Researcher: A tryptophan sits beside a phenylalanine in a helix at this site on a DUF3108 domain-containing protein from Flavobacteriaceae. The binder is an antibody Fv, numbered sequentially along each chain.

Target: MKLITTFLFLIFSAALYSQLDQLDGEYYLEMGNKETKLIEYTLTLHKNGTFYFHSYEHQIKGIPSKIHTYGKGRWSLKDKVVSFFTNKGQDFDERYTLDFYKTKARFITKHPRDKSGRIIKTRLKFFESEIFWIKGIELFKK

Starting design: VH: QVQLVQSGAEVKKPGASVKVSCKAFGYTFTHYNMHWVRQAPGQGLEWVGWISLSEDKPNYAQKFQGRVTMTRDTSISTAYMELSRLRSDDTAVYYCARAFGNLSLFDIWGQGTMVTVSS VL: DIQMTQSPSSVSASVGDRVTIACRASESVDNFLNWYQQRPGKAPQLLIYAANRLFSGVPSRFSGSGSGTDFTLTINSLQPEDFATYYCQQTFKLPYTFGGGTKLEIK

Modeller: The interface structures and binding effects are all computed, not measured. Each mutant is built on and compared with the best design so far, the reference. Binder residues carry a VH or VL label.

Researcher: Does VL F92→Q improve recognition of the target?

Modeller: No, predicted recognition worsens. This CDR-L3 phenylalanine lies against target T36 and K37. Glutamine keeps the backbone hydrogen bond to target Q59 and adds a bond to T36, but loses K37. The new bond may not repay the lost packing.

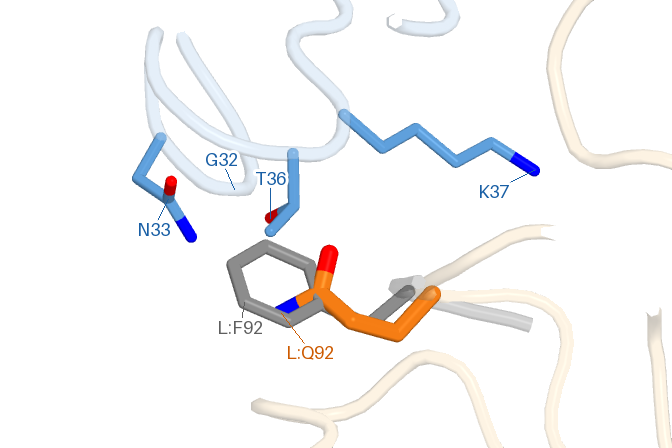
VL F92→Q, with the old side chain gray, the new one orange, and target G32, N33, T36 and K37 blue. In every panel, a dashed line is a polar contact in that particular model; the description keeps to bonds found in a majority of the models.

Researcher: Is VL F32→Y favourable or unfavourable for binding?

Modeller: Strongly unfavourable, by prediction. The CDR-L1 ring nestles among target M31, G32, K37 and I39. There may be no room for a hydroxyl, but the mutant cannot be placed reliably, so that is conjecture.

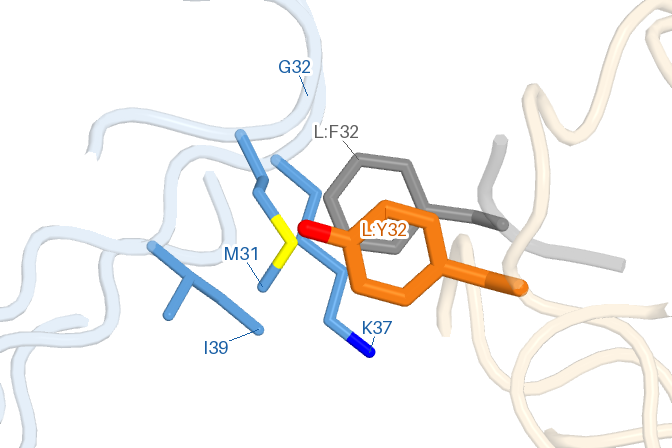
VL F32→Y with target M31, G32, K37 and I39.

Researcher: Might a mutant with VH S52→I, VH E55→D and VL L94→V bind more poorly?

Modeller: Yes, much poorer binding is expected. In CDR-H2, VH S52 grazes target I63 and P64, and VH E55 rests on P64. VL L94 meets target Q59 and K61. The mutant has no dependable structure, and no single mutation can be blamed.

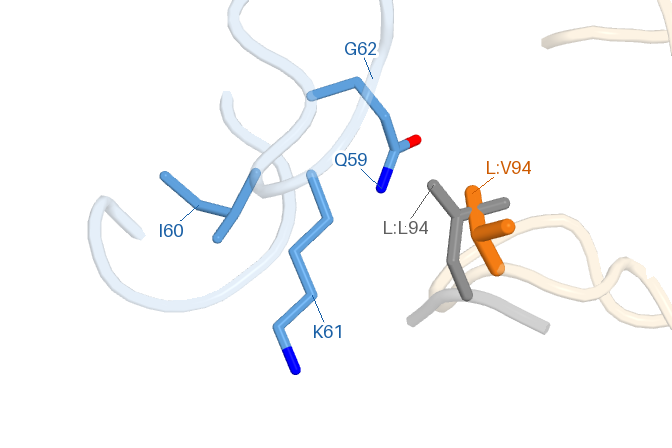
VL L94→V with target Q59, I60, K61 and G62.

Researcher: Would VH P58→A strengthen the binder's grip?

Modeller: Yes, modelled binding strengthens, and this becomes the reference. Either residue at this CDR-H2 position only brushes target I63. Elsewhere, VH F100 gains target F132, while VH N59 loses its hydrogen bond to the target K61 backbone. Removing proline may relax the loop, but the contacts offer no clear explanation.

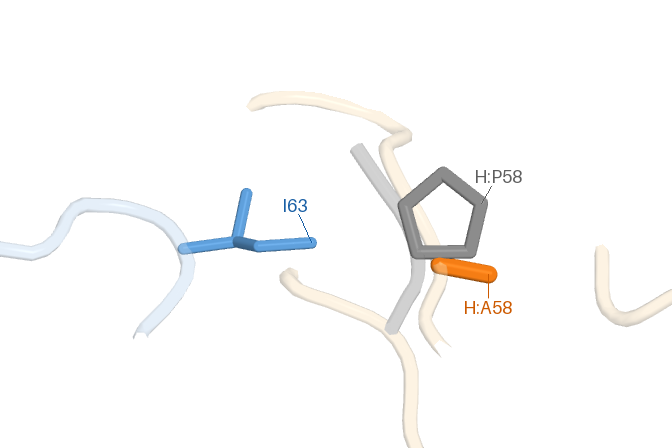
VH P58→A with target I63.

Researcher: Do VH L105→N, VL F55→Y and VL F92→L together improve recognition?

Modeller: No, computed recognition is worse. The first two positions, in CDR-H3 and CDR-L2, still touch target F132, though with more polar side chains. VL L92 keeps target T36 and Q59 but loses K37, as glutamine did. Either change could contribute.

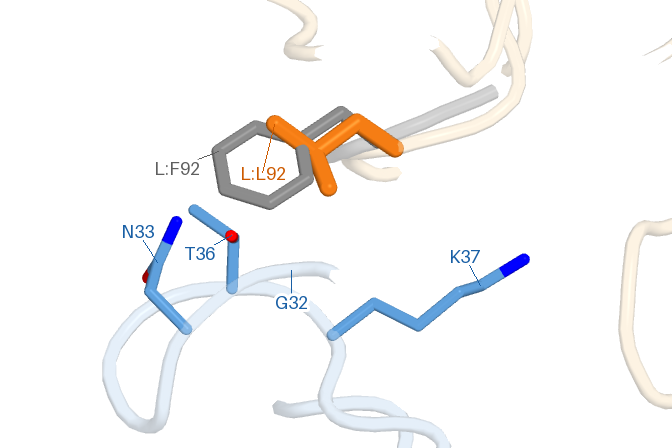
VL F92→L with target G32, N33, T36 and K37.

Researcher: Is VL L94→V alone favourable or unfavourable?

Modeller: Neither; it is predicted to be neutral, so leucine stays. Valine reaches the same target residues, Q59 and K61. That casts suspicion on VH S52→I and VH E55→D in the earlier triple mutant, although the reference has since changed.

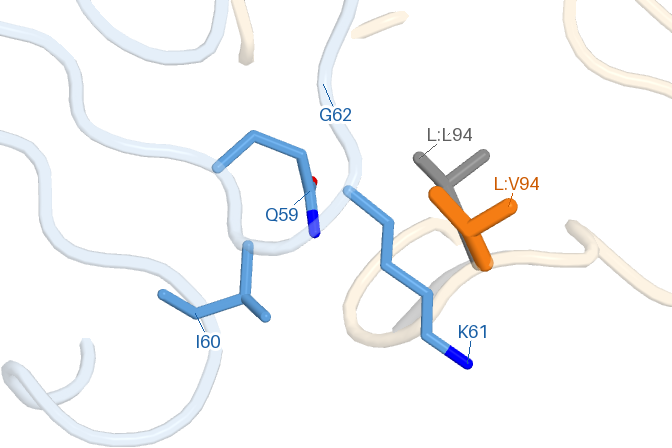
VL L94→V beside target Q59 through G62.

Researcher: Might VL L94→K bind more poorly?

Modeller: Yes, far poorer binding is expected. Leucine sits against target Q59 and K61, whereas lysine only skims them and G62. Lost packing may matter, and so may a positive charge near target K61.

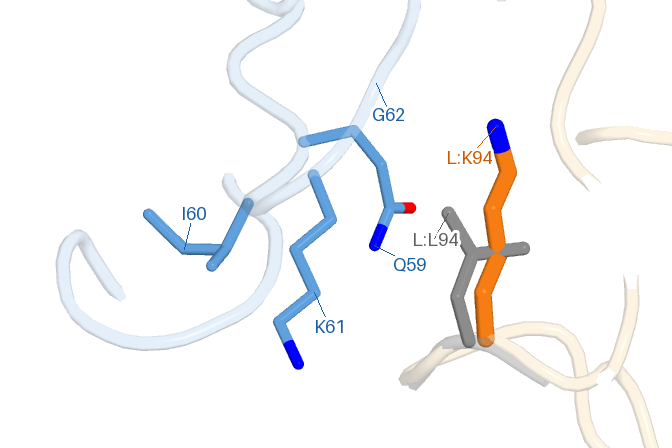
VL L94→K with target Q59, I60, K61 and G62.

Researcher: Would VH E55→T, VH F100→R and VL L94→P tighten the grip?

Modeller: No, predicted binding stays roughly where it was, and the reference stands. VH T55 lets go of target P64. In CDR-H3, VH R100 trades packing against target F132 and W133 for glancing contact with L98 and W133. VL P94 also makes only faint contact. Unless the mutations offset each other, this suggests lysine's problem at VL 94 goes beyond lost packing.

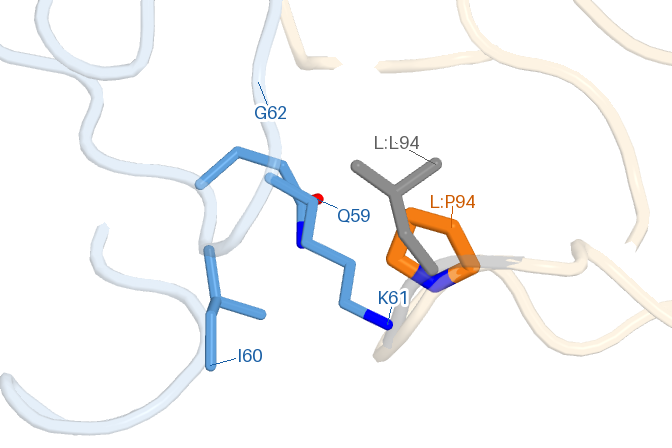
VL L94→P beside target Q59 through G62.

Researcher: Does VH S104→D improve recognition?

Modeller: No, modelled recognition worsens. This CDR-H3 serine hydrogen-bonds to target K37. Aspartate makes a salt bridge there but also approaches the negative charge of target E57. Repulsion, perhaps with the cost of stripping water from a carboxylate, probably outweighs the bridge.

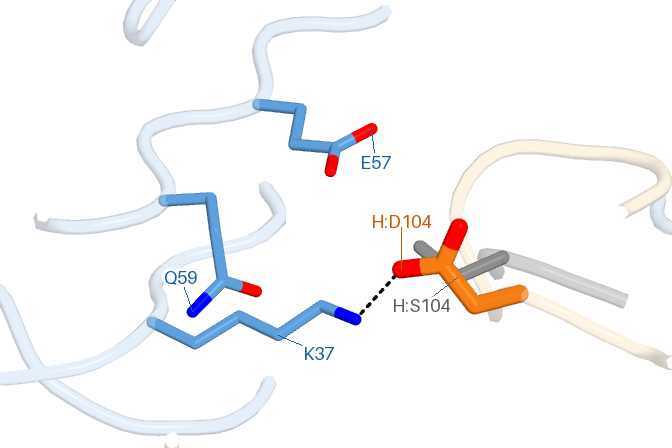
VH S104→D with target K37, E57 and Q59.

Researcher: Is VH S52→Y favourable or unfavourable?

Modeller: Favourable in the prediction, so it joins VH A58 in the reference. Serine touches target I63, while tyrosine extends to P64 and I67. Its neighbours rearrange: VH N59 bonds to the target I63 backbone, VH K57 takes over target P64 from VH E55, and VH W50 loses packing against target G62 and I63. A broad ring plausibly suits this nonpolar patch.

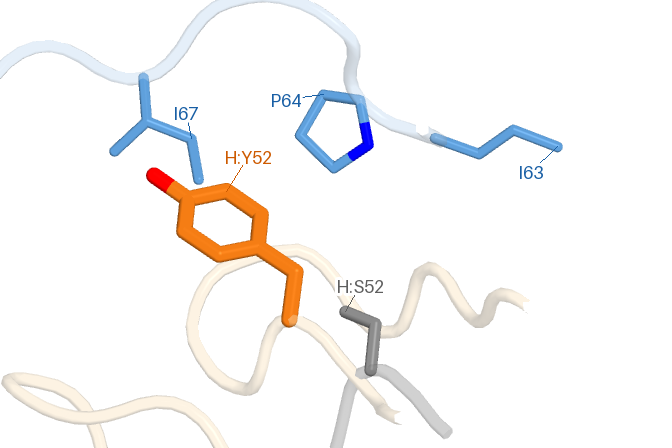
VH S52→Y with target I63, P64 and I67.

Researcher: Might VH F100→V bind more poorly?

Modeller: No, similar binding is expected, and the reference is unchanged. Phenylalanine now contacts target L98 and W133, while valine contacts F132 and W133. An aromatic ring seems unnecessary here.

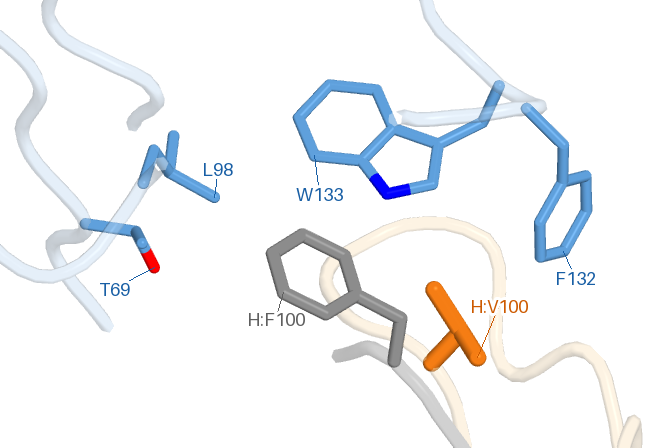
VH F100→V with target T69, L98, F132 and W133.

Researcher: Would VH N59→S, VL Y49→N and VL F92→L strengthen the grip?

Modeller: No, the predicted grip is far weaker. VL Y49, a framework residue, lies against target F132 and W133 and hydrogen-bonds to the F132 backbone; asparagine keeps no lasting contact. VH S59 still touches target I63 but loses the backbone bond, and VL L92 again gives up target K37. The tyrosine's loss looks the most extensive, but its share is not isolated.

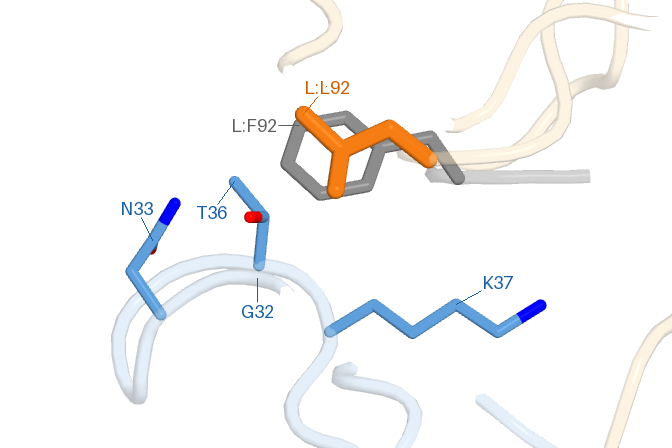
VL F92→L beside target G32, N33, T36 and K37.

Researcher: Do VH W50→Y, VH L105→F and VL Y96→R improve recognition?

Modeller: No, computed recognition declines. VH Y50 bonds to the backbone of target I63, which tryptophan only grazes, and VH F105 adds target W133 to F132. In CDR-L3, however, VL Y96 hydrogen-bonds to target K37 and Q59; arginine keeps the Q59 bond but brings a positive charge near K37. That repulsion may outweigh the gains, though VH Y52 also loses target I67.

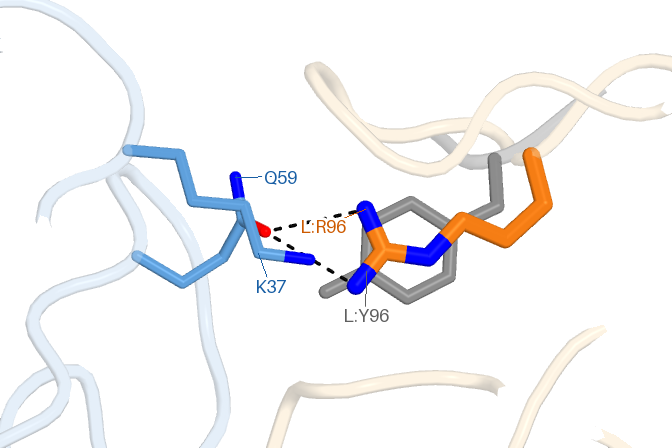
VL Y96→R with target K37 and Q59.

Researcher: Are VH S54→K, VH F100→P and VH G101→H together favourable or unfavourable?

Modeller: Predicted to be favourable, and all three enter the reference. In CDR-H2, VH K54 reaches the target E94 backbone with a hydrogen bond, where serine has no stable contact. VH P100 rests on target F132 and W133 instead of L98 and W133. VH H101 leans on target I67, whereas glycine merely brushes E57. The added reach may explain the gain, even though VH L103 loses target I39, but the credit belongs to the set.

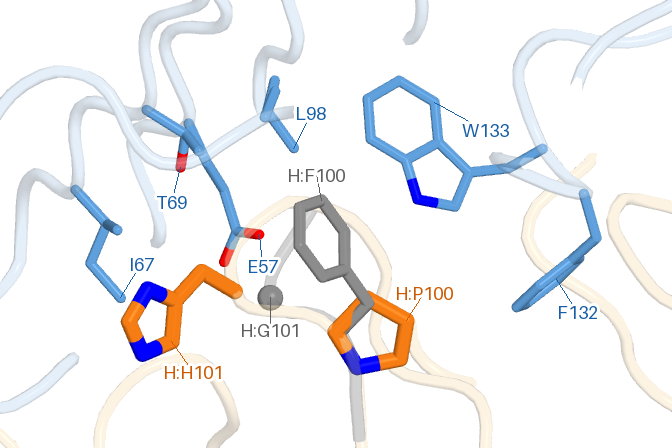
VH F100→P and VH G101→H with target E57, I67, L98, F132 and W133.

Researcher: Which design ranks highest overall?

Modeller: The one carrying VH S52→Y, S54→K, P58→A, F100→P and G101→H, with VL unchanged. It is predicted to bind far better than the start, and its interface is modelled with confidence.

Its sequence: VH: QVQLVQSGAEVKKPGASVKVSCKAFGYTFTHYNMHWVRQAPGQGLEWVGWIYLKEDKANYAQKFQGRVTMTRDTSISTAYMELSRLRSDDTAVYYCARAPHNLSLFDIWGQGTMVTVSS VL: DIQMTQSPSSVSASVGDRVTIACRASESVDNFLNWYQQRPGKAPQLLIYAANRLFSGVPSRFSGSGSGTDFTLTINSLQPEDFATYYCQQTFKLPYTFGGGTKLEIK

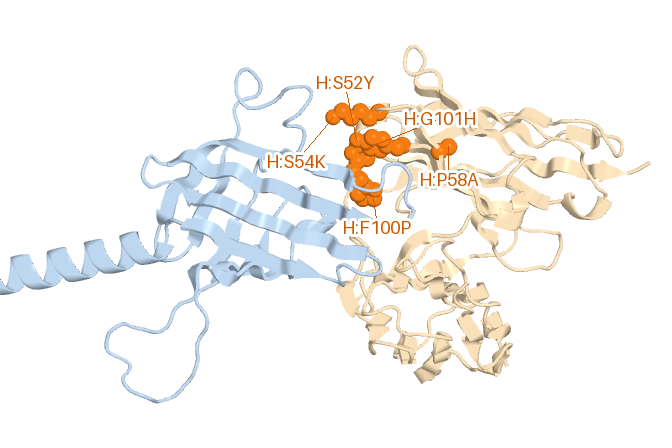
The whole final complex, with the target pale blue, the binder pale orange and side chains that differ from the start as orange spheres.

Researcher: What does this target want from a binder?

Modeller: Around target K37, the predictions favour uncharged partners: phenylalanines at VL 32 and 92 for packing, and hydroxyls at VH S104 and probably VL Y96 for hydrogen bonds. The target's F132 and W133 appear to suit VL Y49, supported by nonpolar VL F55 and VH L105, though that evidence comes from combined mutations. Target P64 and I67 suit tyrosine at VH 52, with alanine preferred to proline at VH 58. VH K54, P100 and H101 are favoured as a group.

VH 100 and VL 94 tolerate a smaller nonpolar side chain. The predictions argue against a hydroxyl on the VL 32 ring, positive charge near target K37 or K61, and a carboxylate that reaches target K37 only by approaching E57.